Designing a minibinder for a transposase zinc-ribbon protein

A protein surface that mixes oily side chains with histidines, arginines and backbone polar groups poses a chemical problem: a binder must cover the nonpolar parts without stranding polar groups away from water. Here that surface belongs to a transposase zinc-ribbon domain-containing protein from the Rhizobium/Agrobacterium group, and the binder has 76 residues. All structures are computed, and every verdict on binding is a prediction from the modelled interface, not a measurement.

The target, possibly one domain of the full protein: MFDLTIDLYNDPETARQHLEKLRWPKGPICPHCGNGDKFRIMKFAGKSTRPGLYKCKECRKPFSVTIGTVLEGSNIPLHKWVLAAHLMGAYRYRMNANQLHRMLNVSYKSACQMTERIDNVLT

The starting binder and first lead: QKYYSFFYLFDVLVSSKYSKEEKEEAVKYIKKVFPKEFNELFDEILEAVKKEDYKNVEELLKKALDLALSMPPENQ

Co-folded model of the target and the binder:
Amino acid sequence: MFDLTIDLYNDPETARQHLEKLRWPKGPICPHCGNGDKFRIMKFAGKSTRPGLYKCKECRKPFSVTIGTVLEGSNIPLHKWVLAAHLMGAYRYRMNANQLHRMLNVSYKSACQMTERIDNVLT
Amino acid sequence: QKYYSFFYLFDVLVSSKYSKEEKEEAVKYIKKVFPKEFNELFDEILEAVKKEDYKNVEELLKKALDLALSMPPENQ
Repeated sequence: MFDLTIDLYNDPETARQHLEKLRWPKGPICPHCGNGDKFRIMKFAGKSTRPGLYKCKECRKPFSVTIGTVLEGSNIPLHKWVLAAHLMGAYRYRMNANQLHRMLNVSYKSACQMTERIDNVLT
Repeated sequence: QKYYSFFYLFDVLVSSKYSKEEKEEAVKYIKKVFPKEFNELFDEILEAVKKEDYKNVEELLKKALDLALSMPPENQ
């Protein structure tokens, strides 16, 4: 049985930091141009910007950990994506969009999109 | 072939139907067909299988799946 109380499944910032450590173990790499020079990548900080936003000084484009991935463009919080993927991986024949819709408290349309995108990763 | 996917790994490694040696062979084969970015994680999974630490195997599989979520899709 999953421990549904852990921060990875309940805190979007924990999930984001987790994915960042996996994608960029040596620090962010711009997904648009490939620049990995830490002195040429600005991390936005402060109250007016969302956490996890970066700007590449080489190509001048902003990015986050989801750019270039199956998660790109989604408004669904990252902790729900991680939980959905873990449930589908562990229970693939018993997890469908209707169950994810109910378990994650997302719209059915969102659950269908998540199911399709995650299935592309799992197969 | 799709037989060597995350679904296959969860089915084989989490199941009690397969011997330790069968699980080790599955990990070794999957390591050959997955992108090199997964090599370190699959090495960790192999060591956990050798130690029969299946709780850790499951956690490492989840971590490998999270790595896959954070990478560009192969065909998209």

Round 1 makes the mutations K2Y and K62Q, and the modelled interface deteriorates sharply. The binder's K62, in helix 4, lies against target F2 and H86 and forms a backbone hydrogen bond to H86. Glutamine keeps only the packing against H86. Binder position 2 has no steady contact either way, so the loss of lysine's reach is the likelier cause.

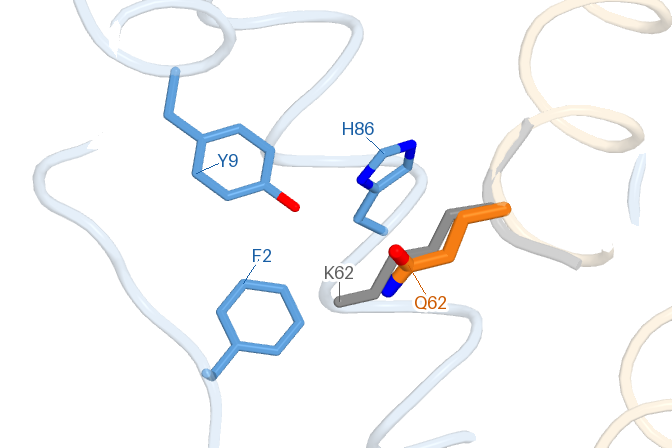
K62Q beside target F2, Y9 and H86, with the old side chain gray, the new one orange and target residues blue. Dashes in these pictures mark polar contacts in a single prediction; the discussion ignores those that don't recur across predictions.

Round 2 tries L65R and A68G, giving a far poorer predicted binder. The binder's L65 rests on target A85, H86 and L122, while its A68 grazes target V121. The variant cannot be placed reliably. Arginine may bring charge into a largely nonpolar spot, and glycine may loosen helix 4.

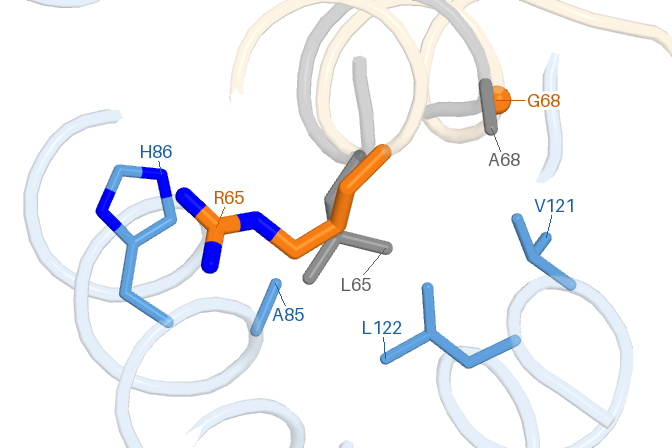
L65R and A68G with target A85, H86, V121 and L122.

With K63R and M71F in round 3, the modelled interface deteriorates. The binder's K63 packs against target L22, which arginine only brushes. Phenylalanine at loop position 71 remains as marginal as methionine, and binder S70 loses its hydrogen bond to target R23. These losses seem to outweigh a new contact between binder D66 and target L22.

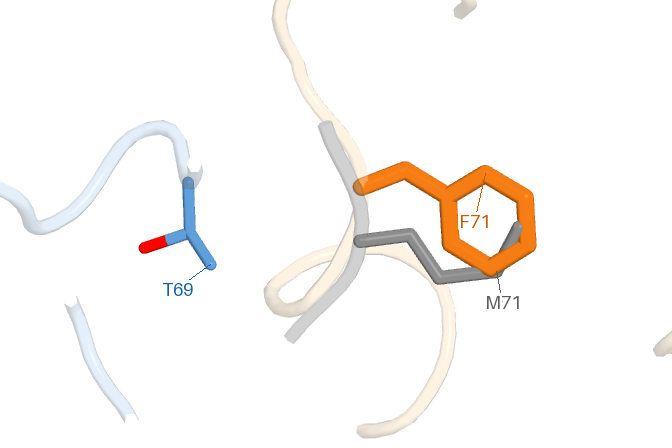
M71F near target T69.

Round 4 combines F10K, M71F and Q76V, and the result is a much poorer predicted binder. The binder's F10, in helix 1, covers target G89 and A90, small residues that leave room for a ring. Lysine hardly reaches them. Binder F71 gains a backbone hydrogen bond with target V70, but binder F7, K62 and K63 each lose packing, and position 76 stays unengaged. Removing the ring plausibly contributes.

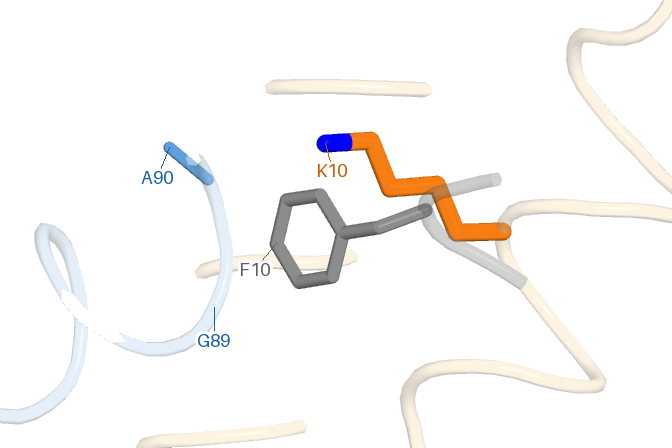
F10K beside target G89 and A90.

Round 5 introduces D66Y and P72H, and the modelled interface deteriorates greatly. The binder's D66 hydrogen-bonds to target H18 and H86, whereas its P72 just skims target G68. No dependable pose emerges, but a bulky tyrosine probably cannot replace a compact carboxylate bridging two histidines.

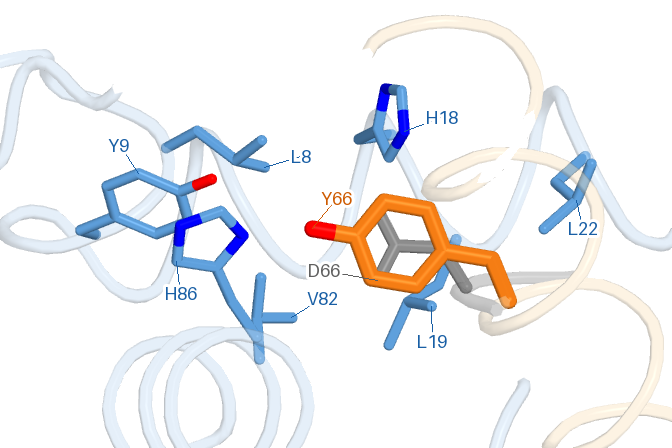
D66Y among target residues including H18, L22 and H86.

S5T and L65W, in round 6, yield a far poorer predicted binder. Tryptophan reaches target G89 and A90 but leaves A85. Meanwhile threonine gives up binder S5's hydrogen bond to the backbone of target L122, and neighbouring binder F6 loses its own bond to that residue. Either the large ring or the branched threonine could be disturbing the fit.

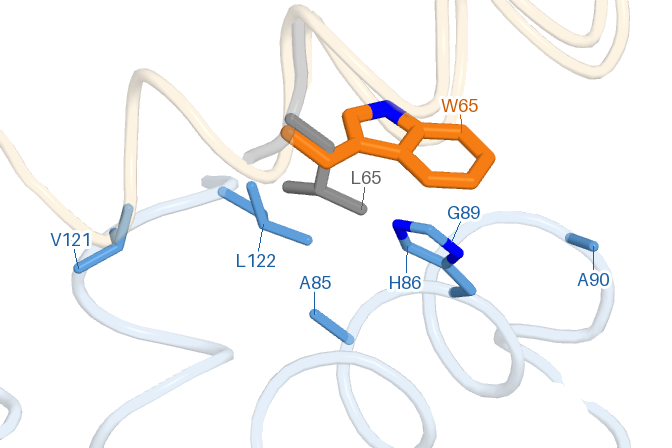
L65W with target A85, H86, G89, A90 and L122.

Round 7 brings D11H, S70L and E74K, and the modelled interface improves. The binder's S70, in helix 4, touches target L19 and R23. Leucine loses a backbone hydrogen bond to R23 but spreads across target L19, L22, R23 and T69, a patch that should suit a nonpolar side chain. In the following loop, K74 hydrogen-bonds to the backbone of target N120 and T123, where glutamate had no steady contact. Binder position 11 loses a faint touch on target R92. Both S70L and E74K could explain the gain, and all three mutations pass into the current lead.

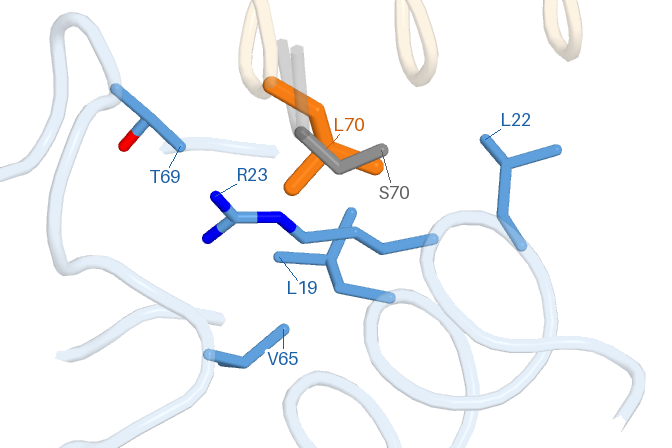
S70L among target L19, L22, R23 and T69.

Round 8 tests Y8E and P73L, producing a better predicted binder. At loop position 73, proline lies against target T69 and V70, while leucine contacts V70, R117 and N120. Binder L69 also gains a backbone hydrogen bond with target V70, perhaps because removing proline lets the chain settle differently. Binder E8 only grazes target Y93, though its contribution cannot be separated. Both mutations join the current lead.

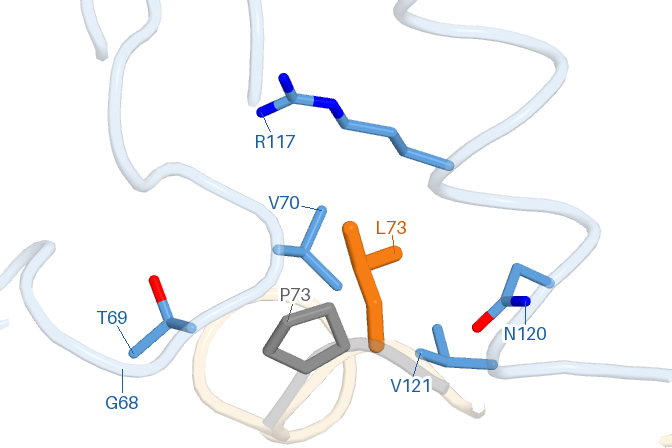
P73L with target T69, V70, R117 and N120.

In round 9, F7T and L69W make the modelled interface deteriorate severely. In the current lead, F7 spans target M88, G89, R92, L122 and T123, and L69 nestles among target L71, W81, V82, A85 and I118. The variant has no trustworthy placement. Threonine probably covers too little, and tryptophan may overfill the hydrophobic pocket.

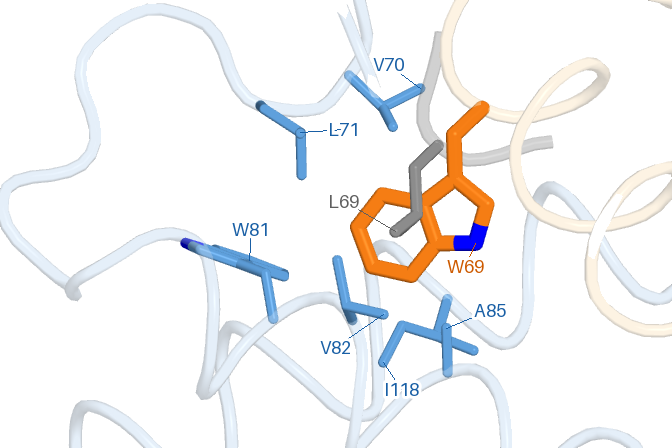
L69W among target L71, W81, V82, A85 and I118.

Round 10 makes F7R, L67F and L73K, and this is a far poorer predicted binder. The new contacts look attractive: binder R7 forms a salt bridge with target D119, binder K73 forms one with target E72, and binder F67 meets target L22. Yet most of the former packing at positions 7 and 73 disappears. Salt bridges, which must compete with water, apparently fail to repay that loss.

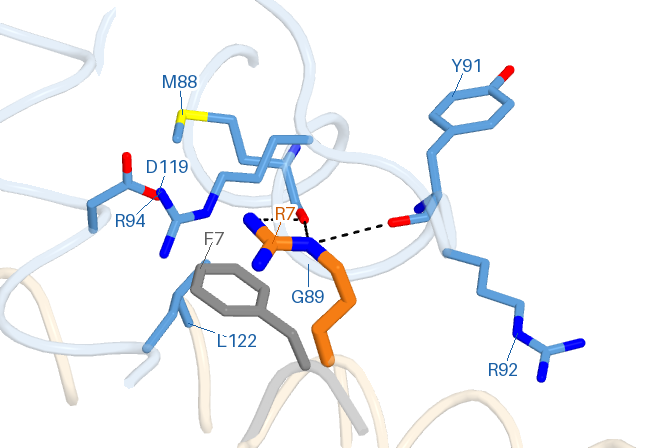
F7R with target M88, R92, D119 and L122.

Round 11 pairs P35N with L65M, and the modelled interface deteriorates sharply. Methionine keeps target A85 and G89 but exchanges H86 for L122. Binder position 35, in a loop, has no steady contact before or after. These modest changes do not explain so large a decline.

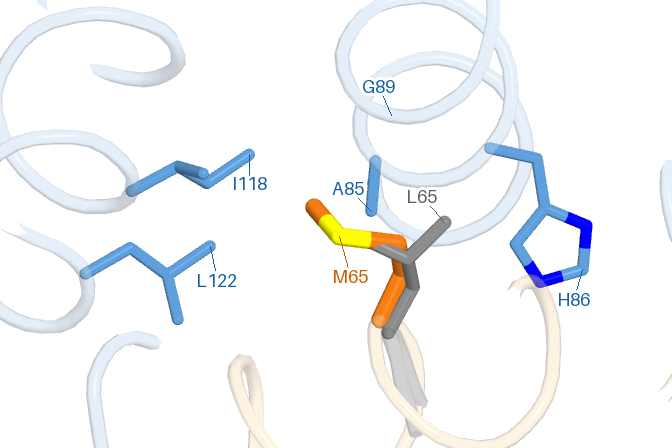
L65M beside target A85, H86, G89 and L122.

F6A, F42L and L65M give a poorer predicted binder in round 12. Alanine at binder position 6 still touches target L122, but the backbone hydrogen bond is gone, suggesting that the ring helps position helix 1. Methionine again trades target H86 for L122. Binder position 42, in helix 3, makes no steady contact, so any effect there is presumably indirect.

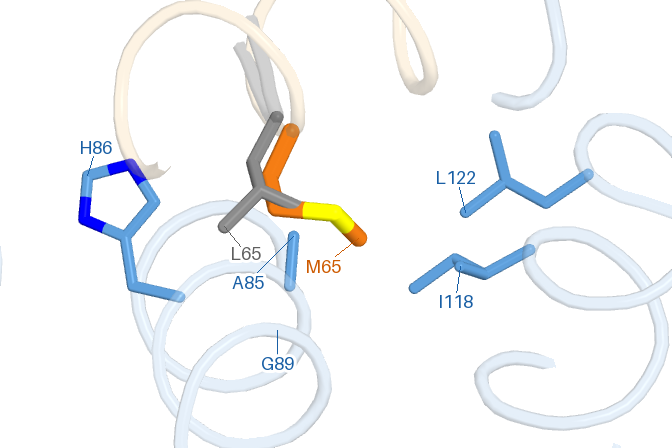
L65M with target A85, H86, I118 and L122.

Round 13 applies F7V, K62T and L69V, and the modelled interface deteriorates greatly. All three side chains shrink. Binder V7 retains only target R92 and L122, and binder T62 loses target F2 and the hydrogen bond to H86. Binder V69 keeps just target L71 and W81, also losing the backbone bond. Insufficient reach is a plausible common cause.

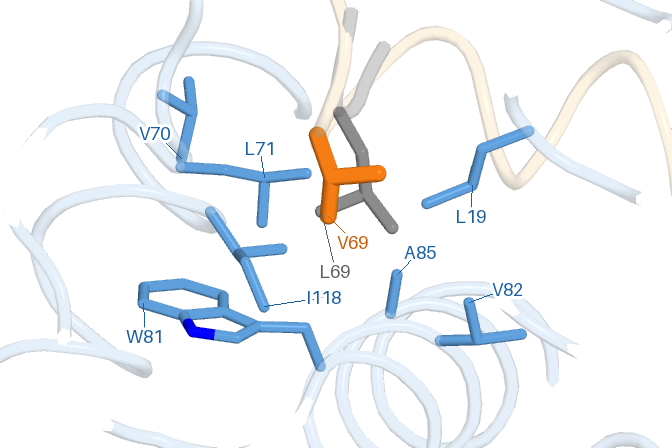
L69V among target L71, W81, V82, A85 and I118.

Round 14, with F34L and P35N, produces a poorer predicted binder. Both phenylalanine and leucine at loop position 34 touch target L122. Elsewhere, binder F7 shifts from target R92 to R94, and binder H11 picks up R92. The contacts offer no clear explanation, although replacing proline may relax the loop.

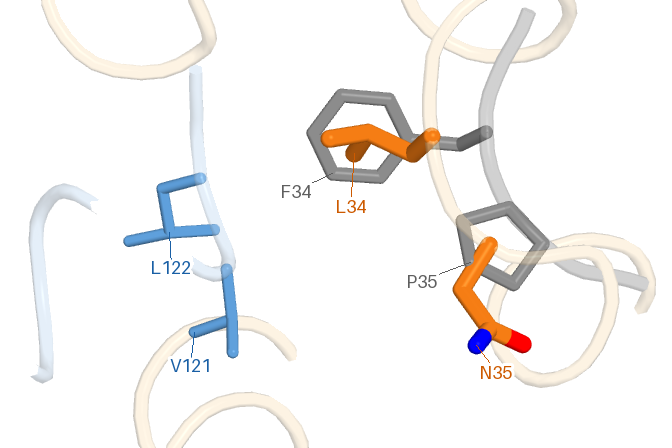
F34L and P35N near target V121 and L122.

After E24I and L65M in round 15, the modelled interface deteriorates. Binder position 24, in helix 2, has no lasting contact in either form, leaving methionine's swap of target H86 for L122 as the only evident change.

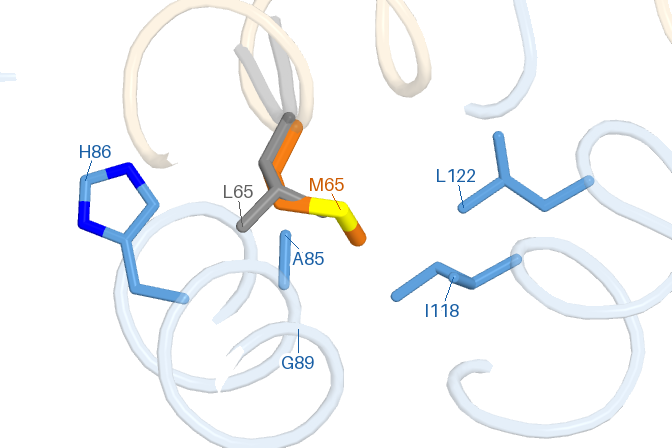
L65M near target A85, H86 and L122.

Round 16 couples A64V with L65M, making a poorer predicted binder. Neither residue at binder position 64 engages the target, methionine makes the same swap, and binder K63 loses target L22. Every variant carrying L65M falls behind, which suggests that branched leucine fits better, although that mutation is never tested alone.

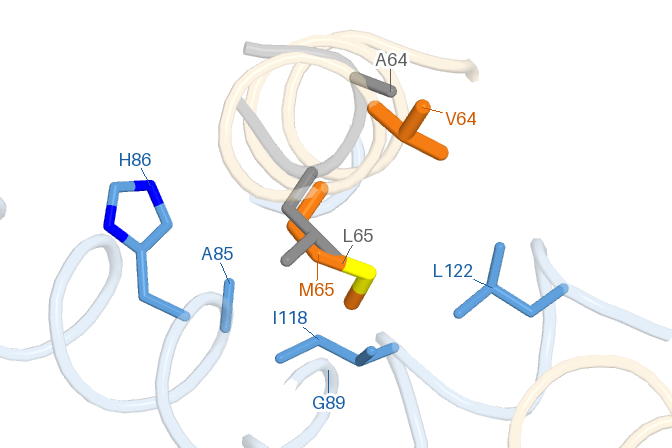
L65M and A64V with target A85, H86, G89 and L122.

Round 17 tries F7D, F10K and L70K, and the modelled interface deteriorates severely. Charges replace three nonpolar side chains that cover the target around M88 to A90 and around L19 and L22. No reliable bound arrangement results, probably because packing is lost and burying charge is costly.

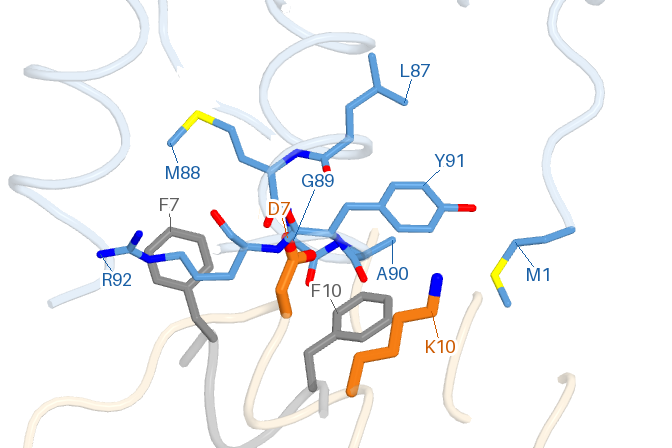
F7D and F10K, laid onto the earlier design's pose, near target M88, G89, A90 and R92.

The best design overall is the lead from round 8, a far better predicted binder than the start, carrying Y8E, D11H, S70L, P73L and E74K: QKYYSFFELFHVLVSSKYSKEEKEEAVKYIKKVFPKEFNELFDEILEAVKKEDYKNVEELLKKALDLALLMPLKNQ

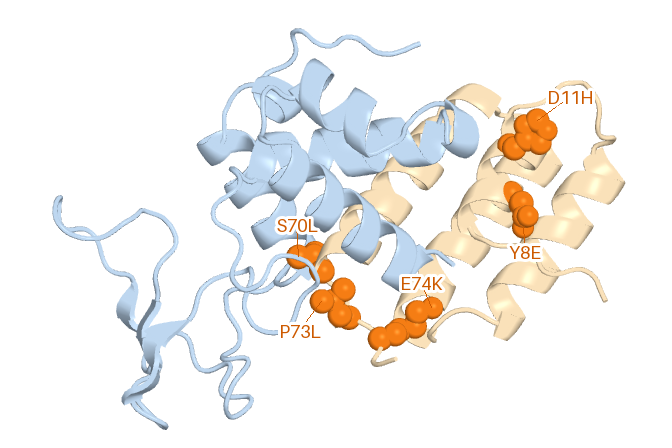
The whole final complex, with the target pale blue, the binder pale orange and side chains that differ from the start as orange spheres.

For this target, the predictions favor nonpolar side chains of well-matched size. On binder helix 1, that means phenylalanines at 6, 7 and 10, covering target L122 and the region from M88 to R92. On helix 4, it means leucines at 65, 69 and 70, respectively against target A85 and H86, in the pocket by W81, and over L19 and L22. They also favor keeping binder K62 and D66 at the target's histidines, and a loop with L73 and K74 reaching target N120. Since mutations always come in groups, each preference is an inference. The predictions argue against charge at binder positions 7, 10, 65 and 70, tryptophan at 65 or 69, methionine at 65, smaller residues at 7 or 69, and trading broad packing for salt bridges.